# Fitting a helical minibinder to an Ead/Ea22-like protein

The surface to be covered consists of helices and a connecting loop on an Ead/Ea22-like family protein from Enterobacteriaceae. It mixes leucines, methionines and tryptophans with charged side chains.

The target, possibly one domain of the full protein, is: MSNINKQALNQEKIEWLNKLADMEYCKSNPGHWLMSLKDTNMLAKLALRSVALLDELEAAEKKAVEMPTFDGYVPHVARELQAAFRIACDNAGINVTAAGKGE

The starting binder, 90 residues long, is: GPETPAERFARRLARKLRSAEPSPESFAEAAARMMRKADELERAKTPSEKRKTLLQLLEAIIFALLSGGPHDPEGSEIAPEAMRRLAKLL

Here is the predicted structure of the unmutated complex.
């Protein structure tokens, strides 16, 4: 399955946004924009910043793991294993999310 | 499994780009959406909420850029306002 997040930001669109973020380019190509050159440049910069923030969030999610349920063990052993798992992740700088959806 | 927020965003964006007909009205709506999403981003607490809001914001920004700006001169005030609010968040 492709990484839809990065595919949704078409490479052609990113290259275009980079040009608009360059004020020298905007001054040389005033064209048919309905917005001021300053506003167009700022909007492009905000779009590029948003892409960077999405990349940062993706990287942070890759450092997160889901808490195992340890269903093959009796409840008190499973709880002890989860506690040890959390300690190990904390020591490694890895975020642990609740087992299952949205916990 | 269930469709991820990123997969849903890409599917929605592809549909919008395929059917887009840029106009002053479309640009004004995108700018208004940017203002609403900037407000939502400021209130977002979780990485999931922030990610969803950023994807929706980026969709609105890209659509606004593809629309070539507002046809109405007073519509330009909406876009600058949205940009000022976004600059505070980024």
């Amino acid at each position: 399955m492709s990484n839809i997040n990065k595919q949704a930001l078409n490479q052609e669109k990113i290259e275009w946004l980079n040009k608009l973020a360059d004020m020298e380019y905007c001054k040389s190509n005033p064209g048919h924009w309905l917005m001021s050159l300053k506003d167009t440049n700022m909007l492009a910069k905000l779009a590029l910043r948003s892409v960077a923030l999405l990349d940062e969030l993706e990287a942070a999610e890759k450092k997160a793991v889901e808490m195992p349920t340890f269903d093959g063990y009796v409840p008190h052993v499973a709880r002890e294993l989860q506690a040890a798992f959390r300690i190990a992740c904390d020591n490694a700088g890895i975020n642990v999310t609740a087992a299952g959806k949205g916990e | 499994g269930p469709e991820t927020p990123a997969e849903r965003f890409a599917r929605r964006l592809a549909r919008k780009l395929r059917s887009a007909e840029p106009s002053p009205e479309s640009f004004a709506e995108a700018a208004a959406r940017m203002m609403r999403k900037a407000d939502e981003l400021e209130r977002a607490k979780t990485p999931s909420e922030k990610r969803k809001t950023l994807l929706q914001l980026l969709e609105a920004i890209i659509f606004a850029l593809l629309s070539g700006g507002p046809h109405d001169p007073e519509g330009s005030e909406i876009a600058p306002e949205a940009m000022r609010r976004l600059a505070k968040l980024l």

All structures and outcomes here are computed, not measured. Each trial modifies the parent, meaning the best design so far. Residues belong to the binder unless marked as the target's.

## Helix 3 and its neighbors

Trial 1 changes Leu65 to Thr in helix 3. The starting binder has no reliable placement on the target, so the leucine's partners are unknown. The variant underperforms in silico. It too lacks a dependable pose, but a smaller, more polar side chain may sacrifice hydrophobic packing.

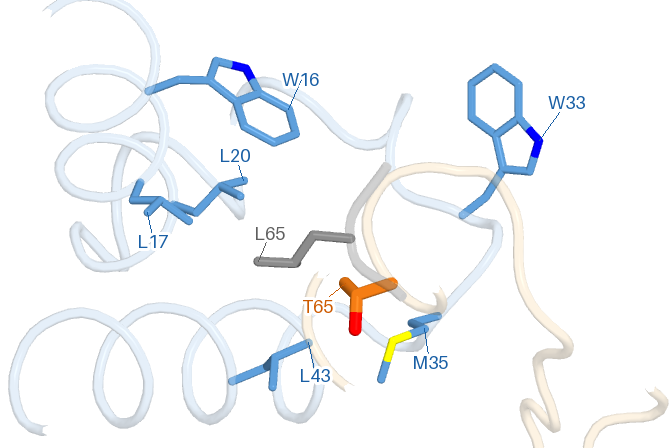
Leu65 to Thr, with the old side chain gray, the new one orange, and target residues including Trp16, Leu20 and Leu43 blue. Dashes in these pictures mark polar contacts in a single prediction; a bond that most other predictions lack is treated as absent in the text.

Trial 2 changes Glu7 to Ile in helix 1, again without known contacts. Predicted binding is about the same. Removing this charge leaves the placement unresolved.

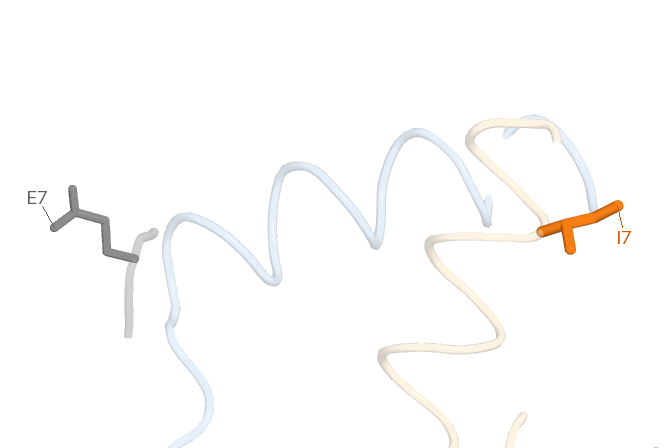
Glu7 to Ile, with no target residue near enough to draw.

Trial 3 revisits helix 3 of the same parent with Leu65 to Arg. The result is a predicted loss. The pose remains uncertain, but threonine and arginine together suggest that this position prefers a nonpolar residue.

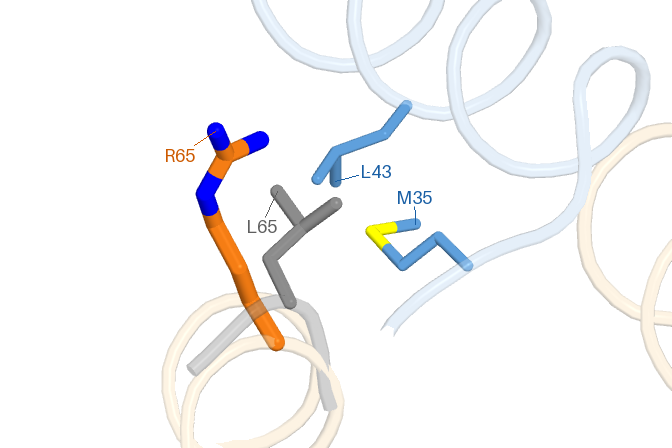
Leu65 to Arg, beside target Met35 and Leu43.

Trial 4 changes Met83 to Leu in helix 4, where partners are likewise unassigned. The variant matches the parent in silico. This conservative exchange does not settle the pose, and the starting design stays.

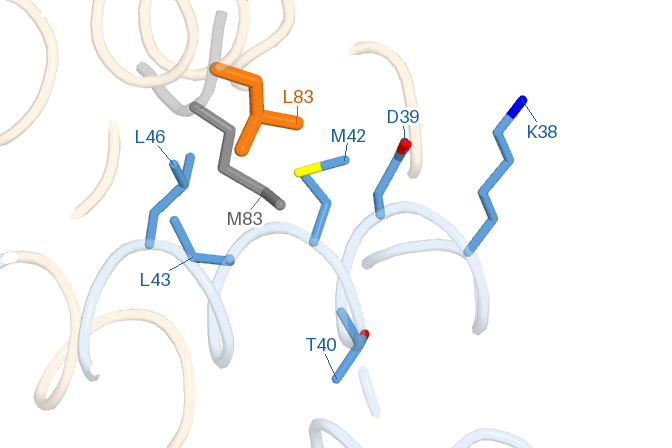
Met83 to Leu, near target Asp39, Met42 and Leu46.

Trial 5 changes Ala64 to Ile, enlarging a helix 3 residue with no established contacts. The mutation is predicted to boost binding and is kept. The binder now has a credible pose, with Ile64 against target Met35. The branched hydrocarbon probably reaches nonpolar surface that a methyl group cannot.

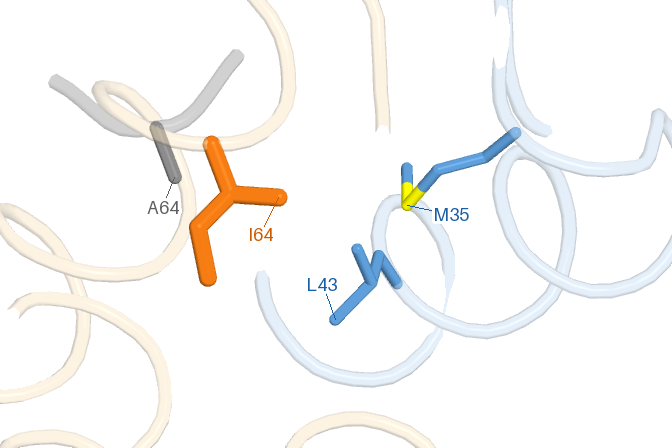
Ala64 to Ile, with target Met35 and Leu43.

## Along the target's leucine-rich helix

Trial 6 combines Thr4 to Ser, Phe9 to Leu, Arg51 to Lys and Leu86 to Phe. The first two positions lack steady contacts, while Arg51 forms a salt bridge with target Glu61 and Leu86 rests on target Leu46. The combination underperforms in silico, and its placement becomes uncertain. Lysine's shorter reach or phenylalanine's bulk could be responsible, but neither is tested alone.

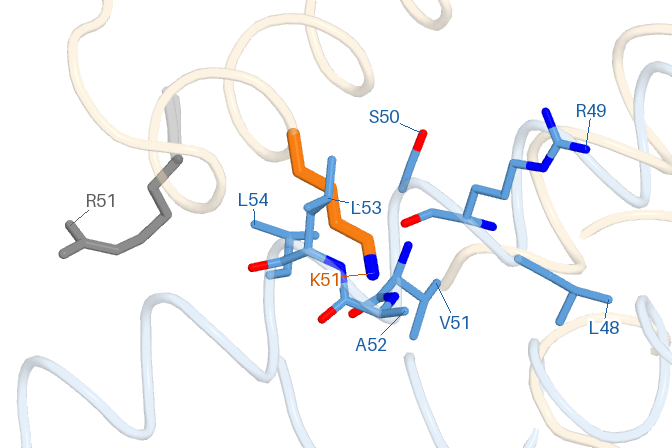
Arg51 to Lys, overlaid on the parent's pose near target Ser50, Leu53 and Leu54.

Trial 7 makes Phe9 to Arg, Leu54 to Phe, Leu57 to Ile and Ile62 to Val. Only binder Leu54 has consistent partners, target Ser50, Leu53 and Leu54. These mutations are predicted to diminish binding. No reliable pose remains; an aromatic ring may crowd the meeting helices, though the other changes could contribute.

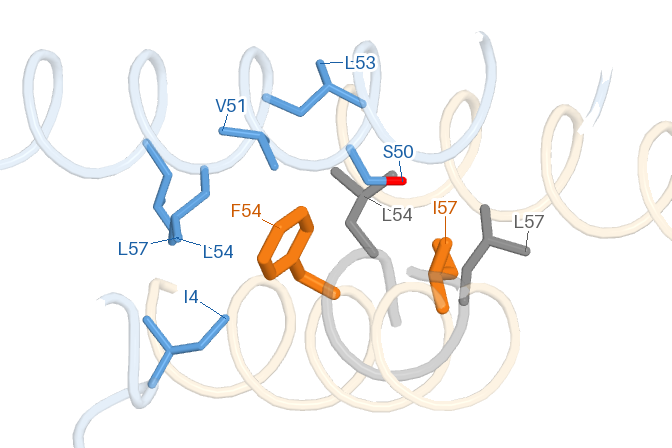
Leu54 to Phe and Leu57 to Ile, with target Ser50, Leu53 and Leu54.

Trial 8 changes Ala87 to Lys, replacing a residue that just grazes target Leu46. A predicted gain makes this the parent. Lys87 lies against target Met42, suggesting that its long hydrocarbon stem supplies useful packing. Elsewhere, Phe9 meets target Leu9, and Pro70 and Ser76 gain backbone hydrogen bonds to target Trp33 and Ser36, respectively. Gly68 loses its bond to target Leu34.

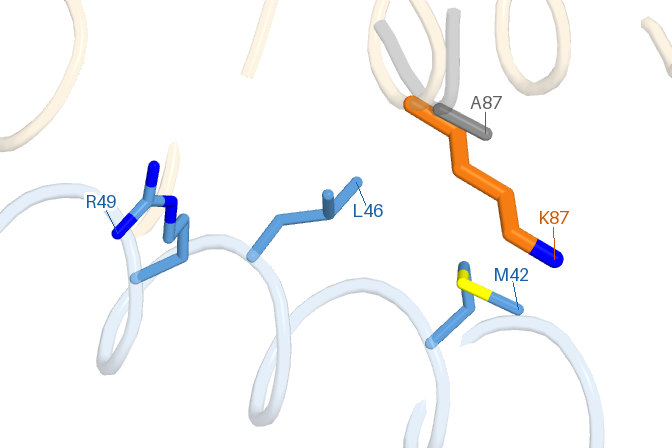
Ala87 to Lys, with target Met42, Leu46 and Arg49.

## The facing loops and helix 4

Trial 9 combines Gly68 to His, Pro70 to Glu and Pro80 to Arg. Gly68 brushes target Leu34, and Pro80 has no stable partner. Pro70 sits against target His32 and Trp33, with backbone hydrogen bonds to target Trp33 and Leu34. The variant outperforms the parent in silico, and all three mutations carry forward.

Arg80 forms a salt bridge with target Asp39, while His68 and Glu70 only skim target Trp33 and Leu34. Ser76 switches its hydrogen bond to target Leu34, Arg51 adds packing with target Leu54, and Met83 with target Leu46. Phe9 leaves target Leu9, and Ile78 loses its bond to target Asp39. The new charge pair and the removal of a helical proline are plausible benefits, but cannot be separated from the loop changes.

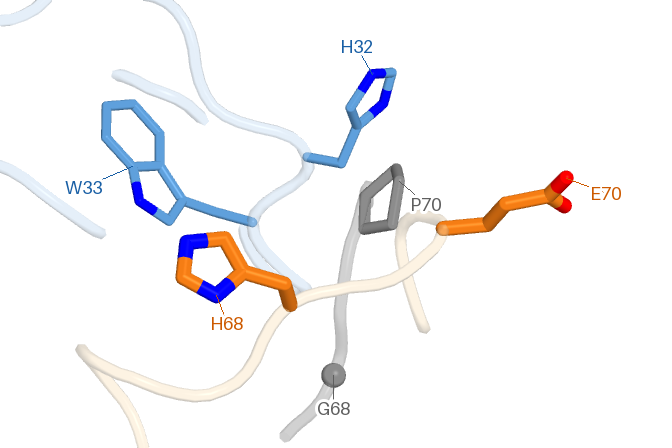
Pro70 to Glu and Gly68 to His, beside target His32 and Trp33.

## Helices 3 and 1

Trial 10 changes Arg51 to Ile. The arginine contacts target Leu54 and pairs with target Glu61. The predicted loss is large, and the binder no longer has a dependable placement. Isoleucine offers neither the charge nor the reach, so the salt bridge probably helps anchor this end of helix 3.

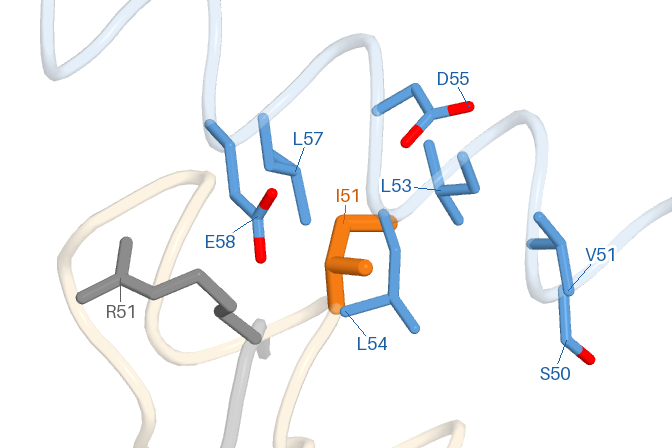
Arg51 to Ile, overlaid on the parent's pose near target Leu54, Leu57 and Glu58.

Trial 11 combines Arg51 to Ala, Leu55 to Phe, Ile64 to Leu and Asp72 to Trp. Besides the arginine's contacts, Leu55 touches target Ile4 and Leu54, Ile64 covers target Met35 and Leu43, and Asp72 grazes target Leu34. The variant underperforms severely in silico, with no trustworthy pose. Losing the salt bridge fits trial 10, although the other mutations may add to the cost.

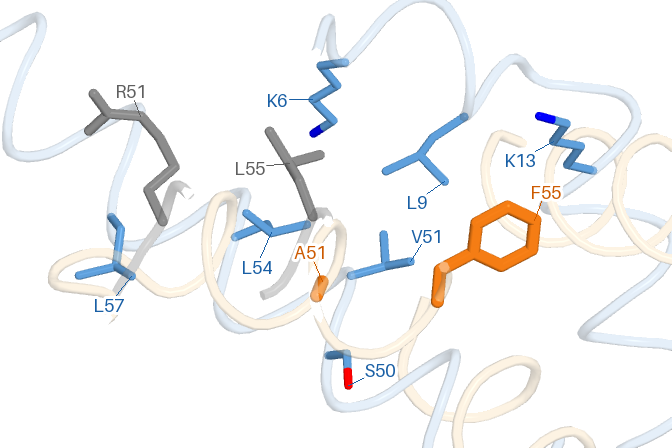
Arg51 to Ala and Leu55 to Phe, overlaid on the parent's pose near target Val51, Leu54 and Leu57.

Trial 12 changes Ala10 to Glu in helix 1, where alanine makes no persistent target contact. The mutation is predicted to boost binding and joins the parent. Glutamate has no steady partner at this stage either, so the contacts do not explain the result.

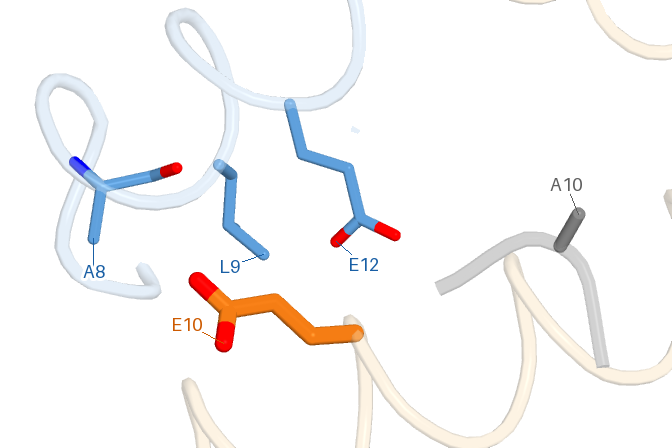
Ala10 to Glu, with target Ala8, Leu9 and Glu12.

Trial 13 makes Leu55 to Asp, Ser67 to Leu and Ala79 to Leu. Leu55 rests on target Leu54, Ser67 lightly touches target His32 and Leu34, and Ala79 brushes target Met35. Predicted binding is essentially unchanged, so the parent stays. Asp55 keeps its predecessor's contact, while Leu67, Leu79 and Ile62 pack against target Leu34, Leu43 and Trp16, respectively. Added contacts need not improve a design.

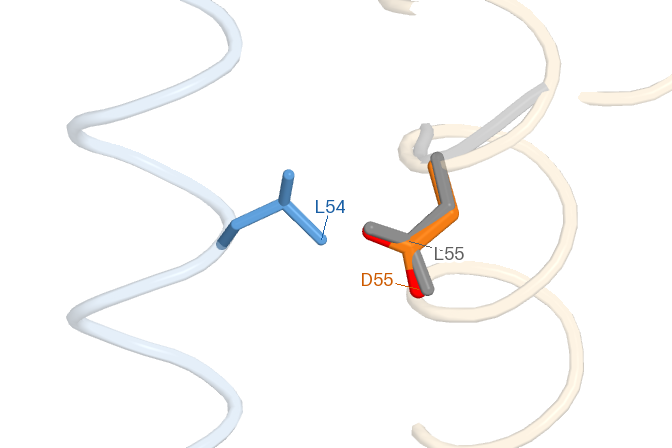
Leu55 to Asp, beside target Leu54.

Trial 14 repeats Leu55 to Asp and Ser67 to Leu, now with Pro47 to Arg and Leu66 to Ala. Pro47 scarcely reaches target Leu57, whereas Leu66 lies against target Trp16. This set yields a predicted gain, and all four mutations are retained.

Arg47 extends across target Leu57 and Ala60, and Leu67 meets target Leu34. Gly69 and Asp72 gain backbone hydrogen bonds to target His32 and Leu34, respectively, while Asp55 and Ala66 keep only faint contacts. Comparison with trial 13 points toward Arg47, Ala66 or keeping Ala79, without isolating any of them.

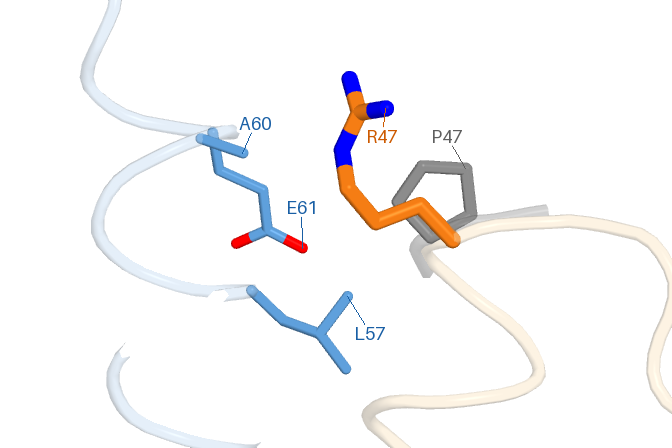
Pro47 to Arg, with target Leu57, Ala60 and Glu61.

Trial 15 changes Pro5 to Val, where proline lies against target Glu12 and Glu15. The mutation is neutral in silico and is not kept. Valine touches the same residues, suggesting that either compact side chain serves.

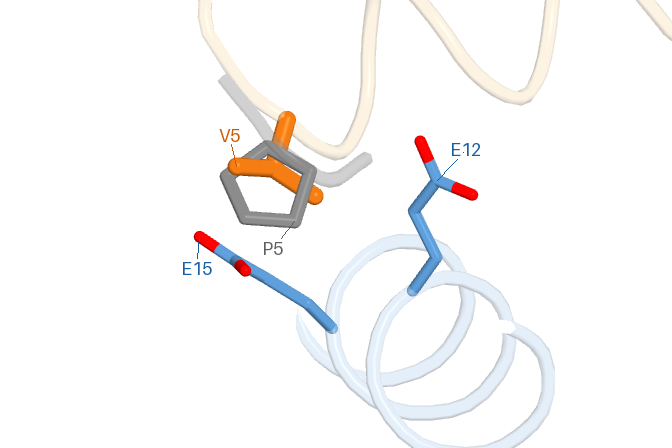
Pro5 to Val, beside target Glu12 and Glu15.

## The central patch, C terminus and loop backbone

Trial 16 combines Met34 to Val, Ile64 to Leu and Leu90 to Val. Met34 and Ile64 share target Leu43, and Ile64 also reaches target Met35. Leu90 contacts target Leu46 and Arg49, hydrogen bonding to the latter through its own backbone. The set is predicted to diminish binding sharply.

Val34 only grazes target Leu17, Leu64 retains just target Leu43, and Val90 has no steady partner. Arg47 gains a hydrogen bond to target Asn95, but the loop contacts acquired in trial 14 disappear. Shortening or reshaping several hydrophobic side chains probably loosens the fit, with individual shares unknown.

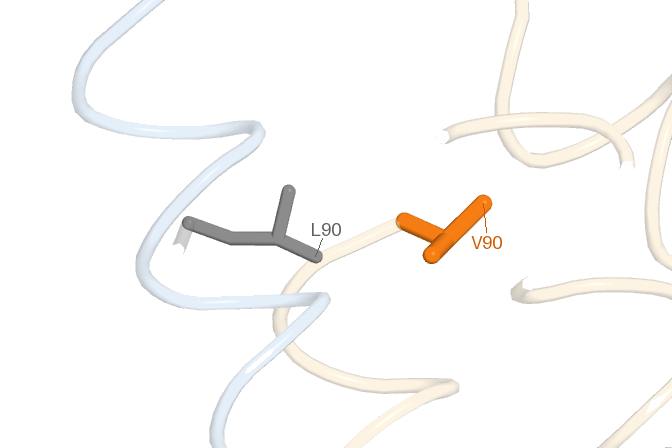
Leu90 to Val, with no target residue near enough to draw.

Trial 17 changes Asp72 to Val, at a residue whose backbone bonds to that of target Leu34. A large predicted loss follows. The pose shifts, Val72 makes no lasting contact, and Gly69 and Ser76 lose their hydrogen bonds to the target loop. Aspartate may support a loop shape that beta-branched valine disfavors, which would explain how a side chain matters to a backbone contact.

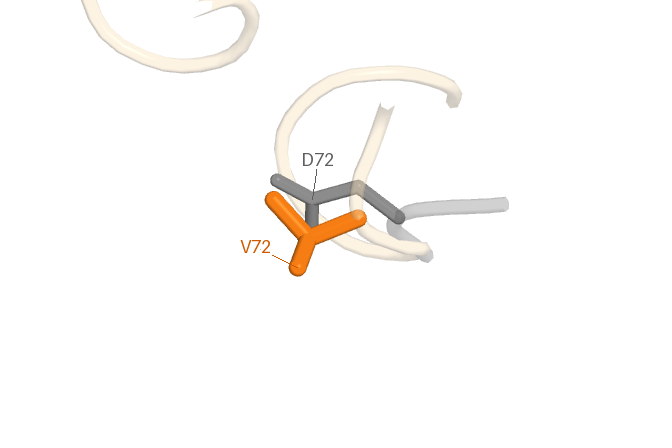
Asp72 to Val, with no target residue within drawing range.

## The whole interface

The best design comes from trial 14 and far outperforms the start in silico. It carries Ala10 to Glu, Pro47 to Arg, Leu55 to Asp, Ala64 to Ile, Leu66 to Ala, Ser67 to Leu, Gly68 to His, Pro70 to Glu, Pro80 to Arg and Ala87 to Lys.

Its sequence is: GPETPAERFERRLARKLRSAEPSPESFAEAAARMMRKADELERAKTRSEKRKTLDQLLEAIIFILALHGEHDPEGSEIAREAMRRLKKLL

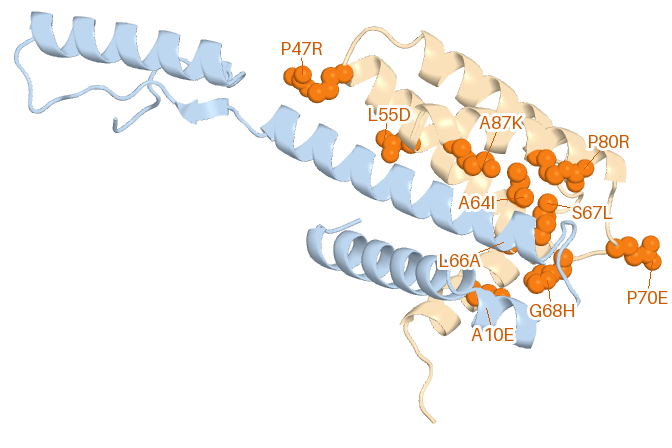
The final complex, with the target pale blue, the binder pale orange and mutated side chains as orange spheres.

The predictions favor a hydrophobic center on helix 3. Ile64 covers target Met35 and Leu43, Leu65 sits among target Trp16, Leu20 and Leu43, and binder Leu54, Leu58 and Ile61 continue the strip. On the flanks, Phe9, Glu10 and Leu13 meet target Trp16, while Met83, Leu86, Leu90 and the long Lys87 gather around target Leu46.

At the edges, the models favor Arg51 opposite target Glu61 and a loop, with Asp72, whose backbone pairs with target His32 and Leu34. Arg80 opposite target Asp39 fits this pattern, though it is never tested alone. The predictions argue against polar residues at binder position 65, uncharged replacements at 51, valine at 72, and trimming or reshaping several packed side chains together.